# Designing a nanobody against a DUF6869 domain-containing protein

The surface that this nanobody covers on its target, a DUF6869 domain-containing protein from Arenicella xantha, is mostly helical. It offers a stretch of small glycines and alanines, several acidic side chains, and two tryptophans on loops.

Target sequence: MAYAEGVEHDPSNEAIQEFIDVTYDEPEISWKAILEIMSRGPNERVIGALSAGPLEDIIHYHGDAFIERIEEQARNDPSFRHLLGGVWRGGSIEIWNRVIKARNYKSW

Starting nanobody: DVQLQESGGGLVQAGGSLRLSCAASGSISGFFRTGWWRQAPGKEREFVARINIFGRPTLADSVKGRFTISIDSAENTLALQMNRLKPEDTAVYYCFAWDGTMYWGQGTQVTVSS

Structure prediction before any mutation:
Amino acid sequence: MAYAEGVEHDPSNEAIQEFIDVTYDEPEISWKAILEIMSRGPNERVIGALSAGPLEDIIHYHGDAFIERIEEQARNDPSFRHLLGGVWRGGSIEIWNRVIKARNYKSW
Amino acid sequence: DVQLQESGGGLVQAGGSLRLSCAASGSISGFFRTGWWRQAPGKEREFVARINIFGRPTLADSVKGRFTISIDSAENTLALQMNRLKPEDTAVYYCFAWDGTMYWGQGTQVTVSS
């Protein structure tokens, strides 16, 4: 089967899974990996995995350290703003309110 | 097209346990998040627990230490183990799944008597 295991043979998915497995608990590494993966124009499955996984963890557990970078990235990058739309409520109320504003109050 | 069906609800005395299950018509491990919300009479629906595509759980503060959420990929089910139940846990429990679109189950009643 040339397409064994379906979506796992998407080159974007394979690269992303490797980065996520290695860097998941390191927020600075995860942040850089998220931006690198987004720069490659990933498909919606990858975007969903990033938003529900490492980006949500950064926001919920490391929000103080990353919120200004999140705001700046969302201001300058429509695809990152879209990625934020998949993150669910959590972490501190103050950080969460800033995230909602940074994504123009849009979720998916 | 995605159908979710809860089971395992019922009547239980305070301090007791229940295990809820949610069966999905599609692969449950393919969703970015799956979990449970609940709604008591006259109240707004409230978050209980979720598990993401990487297996990381998130639980509401009111149930931490008492409830556990898990996915059984072989049985294609989501489970909520509820221990040390309190009358305040009485509600209809709804399974949900999210892949960018929100899907809801029909709900199962949990009643905790004192």
């Amino acid at each position: 089967m040339a397409y064994a295991e379906g979506v796992e043979h998407d080159p974007s998915n394979e690269a992303i899974q490797e980065f996520i497995d290695v860097t998941y608990d390191e927020p600075e590494i995860s942040w850089k990996a998220i931006l690198e993966i987004m720069s490659r124009g990933p498909n919606e499955r990858v975007i969903g995995a990033l938003s529900a996984g490492p980006l949500e963890d950064i926001i919920h557990y490391h929000g103080d350290a990353f919120i200004e970078r999140i705001e700046e990235q969302a201001r300058n990058d429509p695809s990152f703003r879209h990625l934020l739309g998949g993150v669910w409520r959590g972490g501190s109320i103050e950080i969460w309110n800033r995230v909602i504003k940074a994504r123009n109050y849009k979720s998916w | 097209d995605v159908q979710l069906q809860e089971s395992g609800g019922g009547l239980v005395q305070a301090g007791g346990s229940l295990r809820l299950s949610c069966a999905a018509s599609g692969s449950i491990s393919g969703f970015f998040r799956t979990g449970w919300w609940r709604q008591a009479p006259g109240k707004e629906r409230e978050f209980v627990a979720r598990i993401n595509i990487f297996g990381r759980p998130t639980l509401a503060d009111s149930v931490k230490g008492r409830f556990t959420i898990s996915i059984d990929s072989a049985e294609n089910t989501l489970a909520l183990q509820m221990n040390r139940l309190k009358p305040e846990d009485t509600a209809v429990y709804y399974c949900f799944a999210w892949d960018g679109t929100m899907y809801w189950g029909q709900g199962t009643q949990v009643t905790v008597s004192s």

We number each chain sequentially, without an antibody scheme. Initially, the binder's Phe32 and Phe54 cover the small residues, its Arg33, Arg50 and Arg56 pair with acids, and its Phe96, Trp98 and Met102 gather around target Trp88. All structures and binding effects here are model predictions, and experiments might disagree. Each design is made from the best so far, which we call the parent.

Design 1. Could mutating arginine 33 to methionine and phenylalanine 96 to tyrosine cost the binder some of its grip? Prediction: Yes, the grip loosens, and we keep the parent. There, binder Arg33 forms a salt bridge with target Glu56 and a hydrogen bond to the target's Gly86 backbone. Methionine can replace neither, which may explain the loss, but the variant cannot be placed reliably and Tyr96 may contribute.

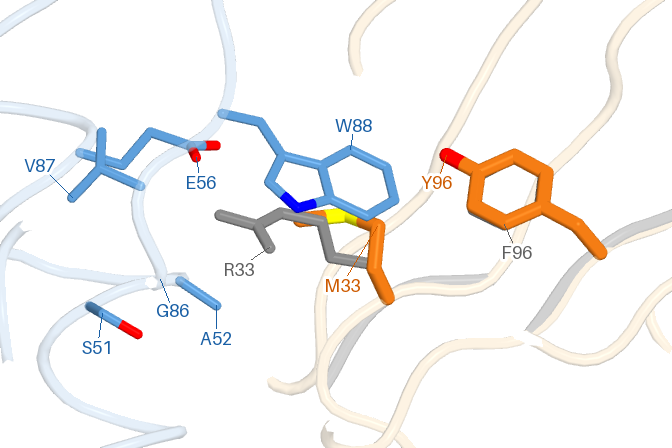
Arginine 33 to methionine and phenylalanine 96 to tyrosine on the parent's pose, with old side chains gray, new ones orange, and target residues including Glu56 and Trp88 blue. The close-ups each come from a single predicted structure, whose polar contacts are dashed; only those that persist from model to model count as bonds in the text.

Design 2. If we changed arginine 33 to glutamine, arginine 56 to phenylalanine and tryptophan 98 to leucine, would the binder lose grip? Prediction: Yes, its grip would loosen greatly. No dependable pose emerges. Giving up salt bridges to target Glu56 and Asp57 probably hurts, as may removing a broad ring from between target Trp88 and Trp108.

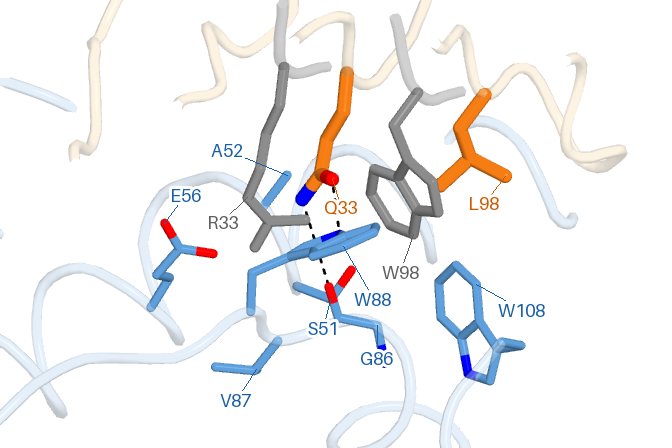
Arginine 33 to glutamine and tryptophan 98 to leucine, with target Glu56, Trp88 and Trp108.

Design 3. Is binding better after isoleucine 53 to valine, or not? Prediction: Not better; about the same, so the parent stays. Isoleucine only grazes target Arg45 and valine only grazes target Gln17, so little seems to be gained or lost.

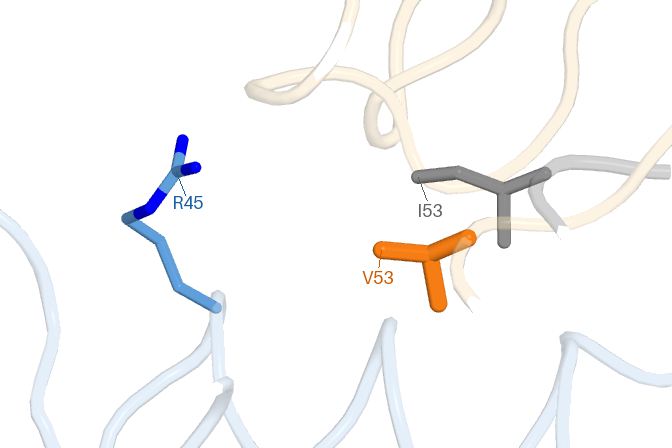
Isoleucine 53 to valine, with target Arg45.

Design 4. Could phenylalanine 32 to histidine, arginine 33 to tyrosine and phenylalanine 96 to glutamate weaken the binder's hold? Prediction: Yes, severely. The variant has no trustworthy pose, so we reason from the parent. The positive partner of target Glu56 disappears, and a charge replaces the ring against target Trp88. Either could be costly.

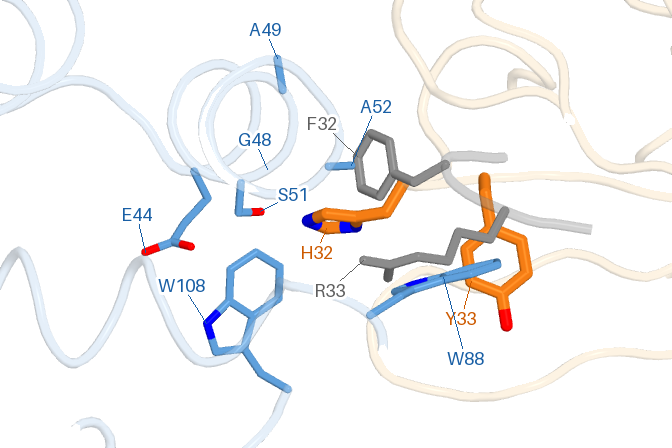
Phenylalanine 32 to histidine and arginine 33 to tyrosine, with target Gly48, Ala52 and Trp88.

Design 5. If the phenylalanine 32 to leucine variant were made, would it lose grip? Prediction: No, its grip would tighten, and it becomes the parent. Phenylalanine lies against target Arg45 and Gly48, whereas leucine rests on Gly48 and Ala49. A compact hydrophobic side chain apparently suits these small helix residues.

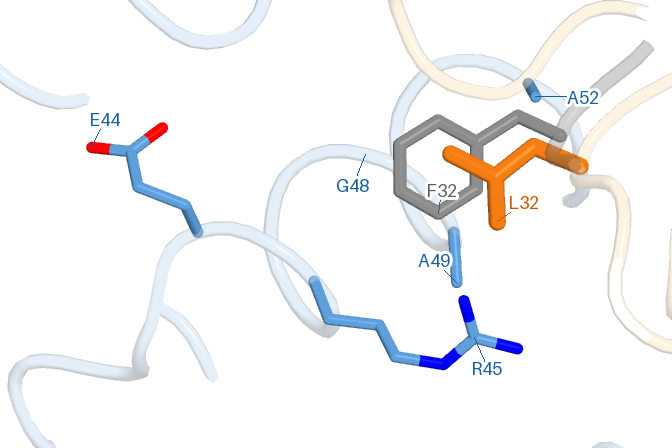
Phenylalanine 32 to leucine, with target Arg45, Gly48 and Ala49.

Design 6. Is binding better after glycine 30 to aspartate, or not? Prediction: No, it is far worse. Binder Gly30 hydrogen-bonds through its backbone to target Arg45. An acid might seem a natural partner for that arginine, yet no convincing complex results. Perhaps the loop needs glycine's flexibility or lacks room for a side chain.

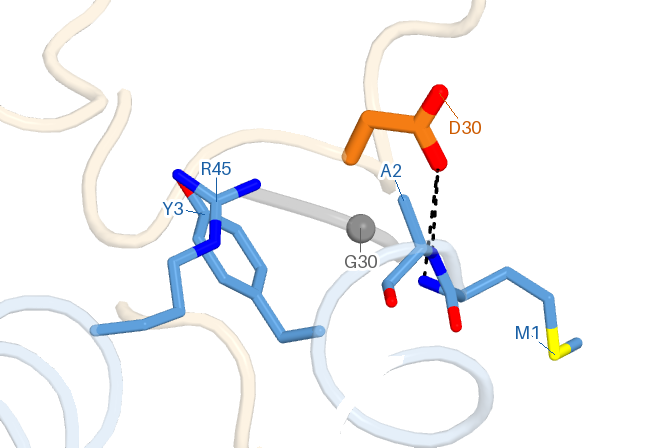
Glycine 30 to aspartate, with target Met1, Tyr3 and Arg45.

Design 7. Could leucine 32 to phenylalanine, glycine 55 to arginine and threonine 58 to leucine cost the binder some grip? Prediction: No, the grip tightens, and all three mutations carry forward. Binder Leu58 packs against target His60, where threonine only brushed Tyr61. The restored Phe32 covers target Arg45, Gly48 and Ala49, while position 55 still makes no lasting contact. Binder Arg50 and Asn52 gain bonds to target Asp57, and the binder's Pro57 backbone bonds to target Tyr61, though some packing on target Trp88 and Ile16 goes. Since leucine did better at 32 when tested alone, the gain probably involves the other mutations.

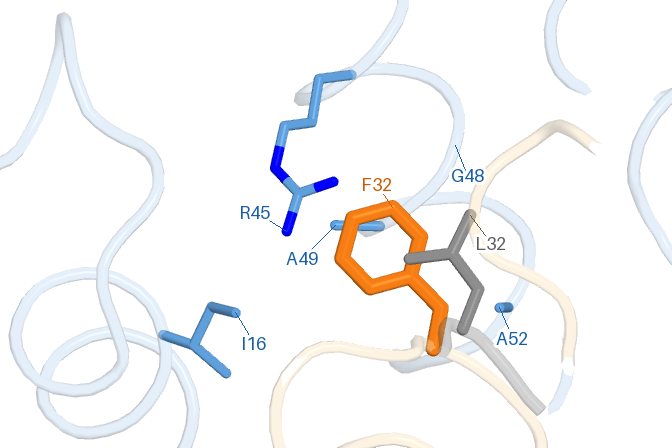
Leucine 32 to phenylalanine, with target Arg45, Gly48 and Ala49.

Design 8. If we changed asparagine 52 to leucine, would the binder lose grip? Prediction: Yes, a great deal. Asparagine hydrogen-bonds to the target's Ala52 backbone and Asp57. Leucine, similar in size but nonpolar, finds no stable partner. The binder shifts, and although its Arg55 takes up those two partners, its Phe54 leaves target Ile20, Gly53 and Pro54. The amide seems to help position the loop.

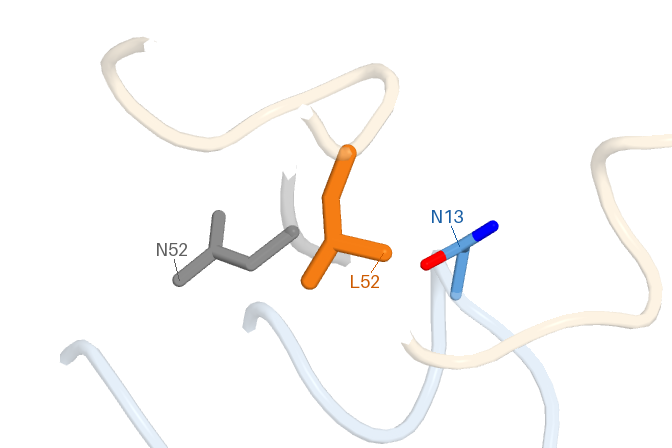
Asparagine 52 to leucine, with the parent laid onto the new pose and target Asn13 drawn.

Design 9. Is binding better after isoleucine 53 to valine, phenylalanine 54 to tryptophan and phenylalanine 96 to alanine? Prediction: No, it is much worse. Binder Trp54 keeps most of phenylalanine's packing and adds a hydrogen bond to target Asp21, while position 53 remains marginal. Ala96, however, hardly reaches target Trp88. That lost packing is a plausible cause, though the bulkier ring at 54 may share the blame.

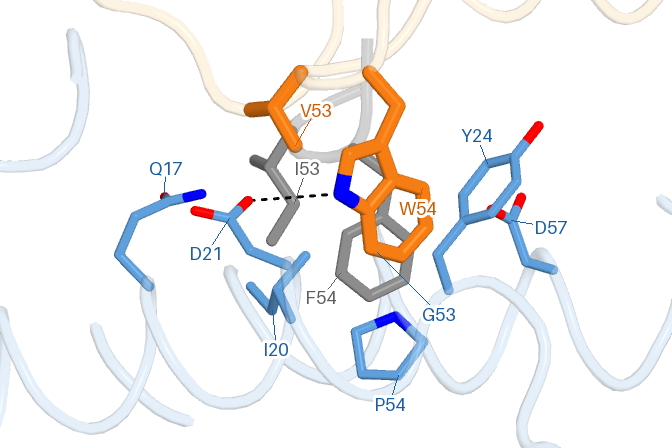
Phenylalanine 54 to tryptophan and isoleucine 53 to valine, with target Gln17, Ile20 and Asp21.

Design 10. Could phenylalanine 54 to isoleucine and phenylalanine 96 to valine loosen the binder's grip? Prediction: Yes, sharply. Binder Ile54 keeps target Ile20 and gains Gln17, but gives up Phe19, Gly53 and Pro54. Binder Val96 still meets target Trp88, now joined by binder Trp37 and Arg50. Branched side chains may be poor substitutes for flat rings at one or both positions.

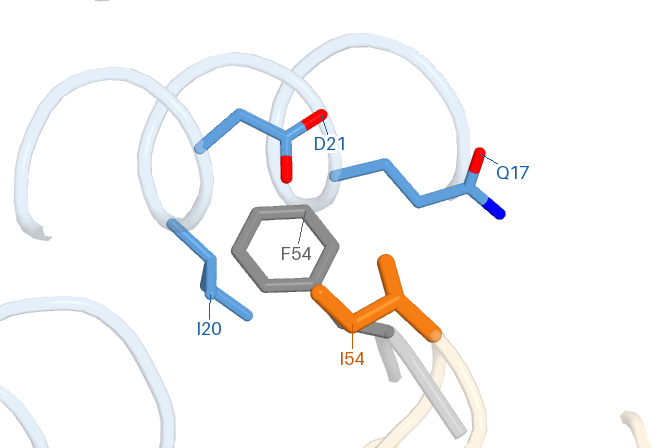
Phenylalanine 54 to isoleucine, with the parent laid onto the new pose, beside target Gln17, Ile20 and Asp21.

Design 11. If we changed arginine 33 to isoleucine and arginine 50 to asparagine, would the binder lose grip? Prediction: Yes, its hold would be far weaker. Both arginines pair with target Glu56 in the parent, and Arg50 also reaches target Asp57. The variant's placement is uncertain, but leaving those acids without positive partners is a likely penalty.

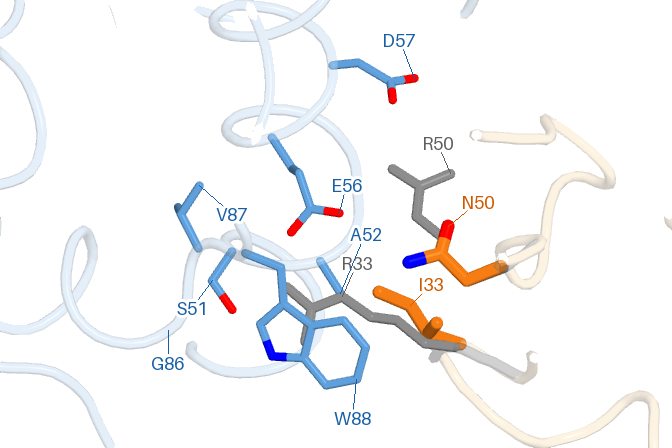
Arginine 33 to isoleucine and arginine 50 to asparagine on the parent's pose, with target Glu56 and Asp57.

Design 12. Is binding better after arginine 33 to lysine and isoleucine 53 to leucine, or not? Prediction: Better, yes, by a wide margin, and this becomes the parent. Lysine preserves arginine's contacts with the target: the Glu56 salt bridge, the Gly86 backbone bond, and packing against Ala52 and Trp88. Leucine settles onto target Ala49, which isoleucine merely skimmed. Nearby, binder Asn52 trades target Asp57 for Tyr24, and binder Phe32 and Phe54 adjust their packing. A closer fit with the charge retained may explain the gain, but we cannot credit either mutation alone.

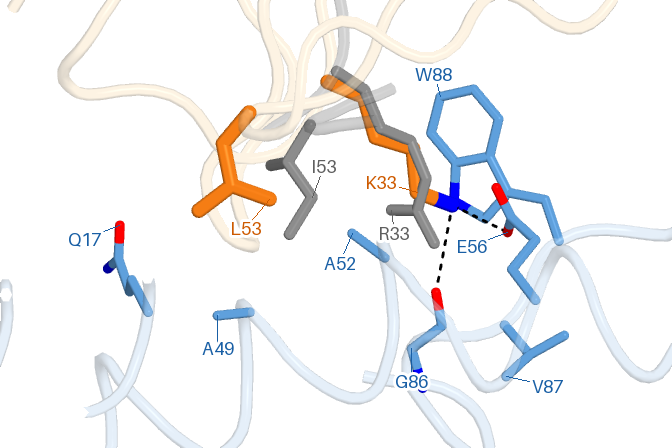
Arginine 33 to lysine and isoleucine 53 to leucine, with target Ala49, Glu56 and Trp88.

Design 13. Could phenylalanine 32 to valine, arginine 56 to histidine and phenylalanine 96 to leucine cost the binder some grip? Prediction: Yes, much of it. Binder Arg56, which by now pairs with target Asp21 and Asp25, gives way to a histidine resting on target Ile20. Binder Val32 loses target Ala52, Leu96 scarcely meets target Trp88, and binder Trp98 leaves that ring too. Both charge pairing and packing appear to suffer.

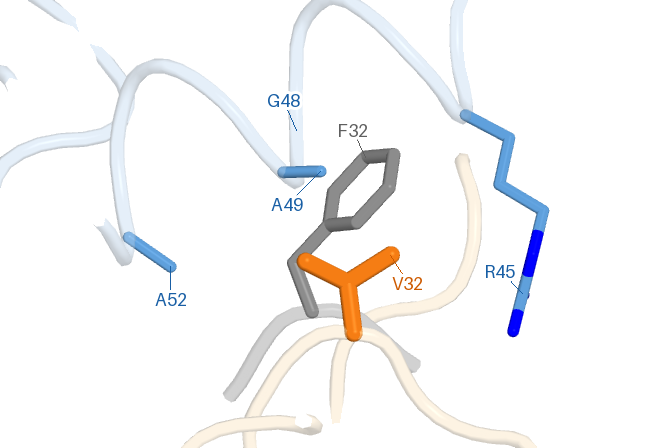
Phenylalanine 32 to valine, with the parent laid onto the new pose, beside target Arg45, Gly48 and Ala52.

Design 14. If we changed arginine 50 to tyrosine, phenylalanine 54 to glycine and tryptophan 98 to phenylalanine, would the grip suffer? Prediction: Yes, it would loosen drastically. Without a reliable pose, we can only suspect what is removed: salt bridges to target Glu56 and Asp57, a ring against target Ile20 and Tyr24, and some aromatic surface beside target Trp88.

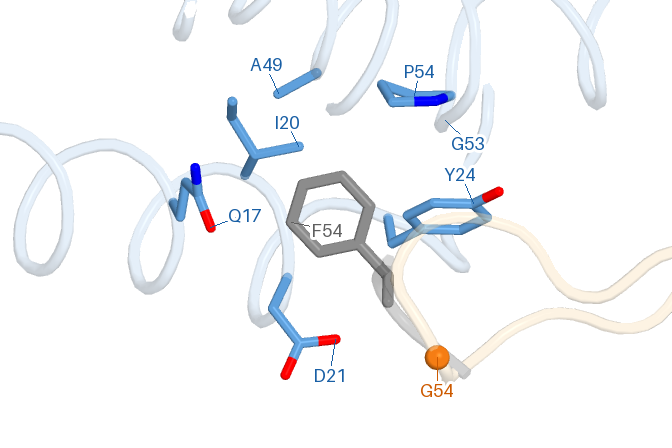
Phenylalanine 54 to glycine on the parent's pose, with target Ile20, Tyr24 and Gly53.

Design 15. Is binding better after phenylalanine 54 to proline, or not? Prediction: No, it is far worse. The parent's ring nestles among target Gln17, Ile20, Asp21, Tyr24, Ala49 and Gly53, and proline holds none of them steadily. The binder moves, losing hydrogen bonds to target Arg45 and Tyr24. This single mutation suggests that the ring is an anchor, although proline may also distort the loop.

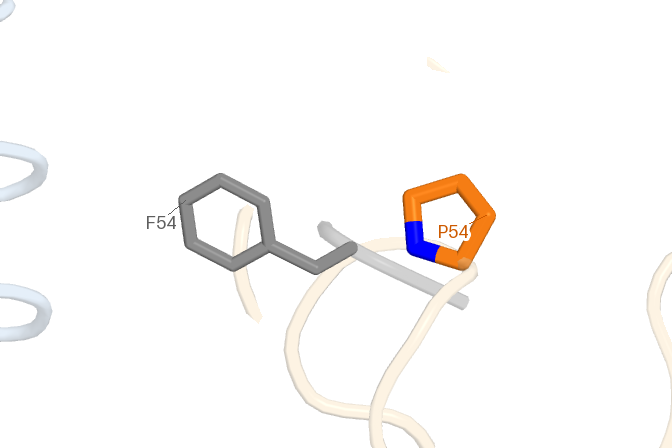
Phenylalanine 54 to proline, with the parent laid onto the new pose and no target residue near enough to draw.

Design 16. Could arginine 50 to valine and asparagine 52 to serine weaken the binder's hold? Prediction: Yes, greatly, so the parent stays. The variant's pose is unresolved. Valine cannot form arginine's salt bridges to target Glu56 and Asp57, and serine may be too short for asparagine's bonds to the target's Tyr24 and Ala52 backbone.

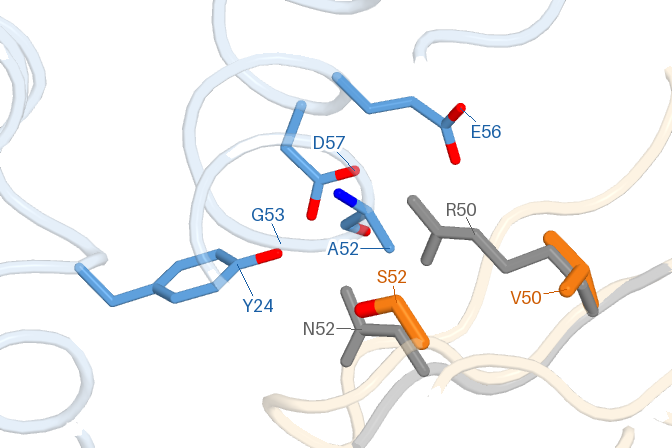
Asparagine 52 to serine and arginine 50 to valine on the parent's pose, with target Tyr24, Glu56 and Asp57.

The best overall is design 12, which has a confidently modelled interface and is predicted to bind far better than the start. It carries arginine 33 to lysine, isoleucine 53 to leucine, glycine 55 to arginine and threonine 58 to leucine.

Final nanobody: DVQLQESGGGLVQAGGSLRLSCAASGSISGFFKTGWWRQAPGKEREFVARINLFRRPLLADSVKGRFTISIDSAENTLALQMNRLKPEDTAVYYCFAWDGTMYWGQGTQVTVSS

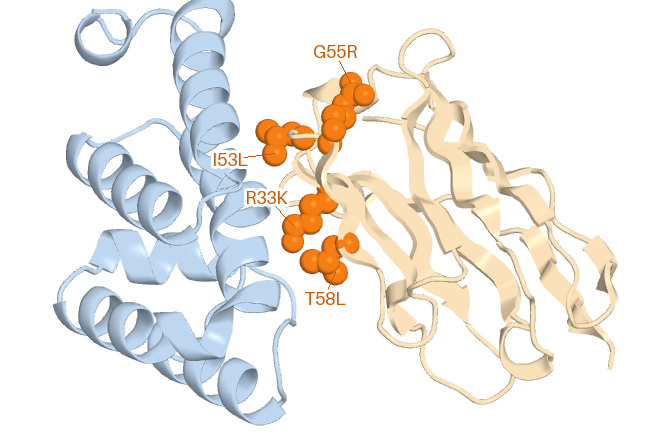
The whole final complex, with the target pale blue, the binder pale orange, and side chains that differ from the start as orange spheres.

What, then, does this target want? The predictions favor positive side chains facing its acids: binder Lys33 at target Glu56, Arg50 at target Glu56 and Asp57, and Arg56 at target Asp21 and Asp25. Against the helices, they favor a binder with phenylalanine at 54, phenylalanine or leucine at 32, and leucines at 53 and 58. Around target Trp88, they favor keeping the binder's aromatic Phe96 and Trp98, supported by its Trp37, Phe47 and Met102. Binder Gly30 and Asn52 supply hydrogen bonds that appear to seat the loops.

The clearest predicted warnings come from single binder mutations: avoid aspartate at 30, leucine at 52 and proline at 54. The evidence on the positive charges and the rings at 96 and 98 comes from combined mutations, but every design that removes one of those charges or shrinks one of those rings is predicted to bind worse.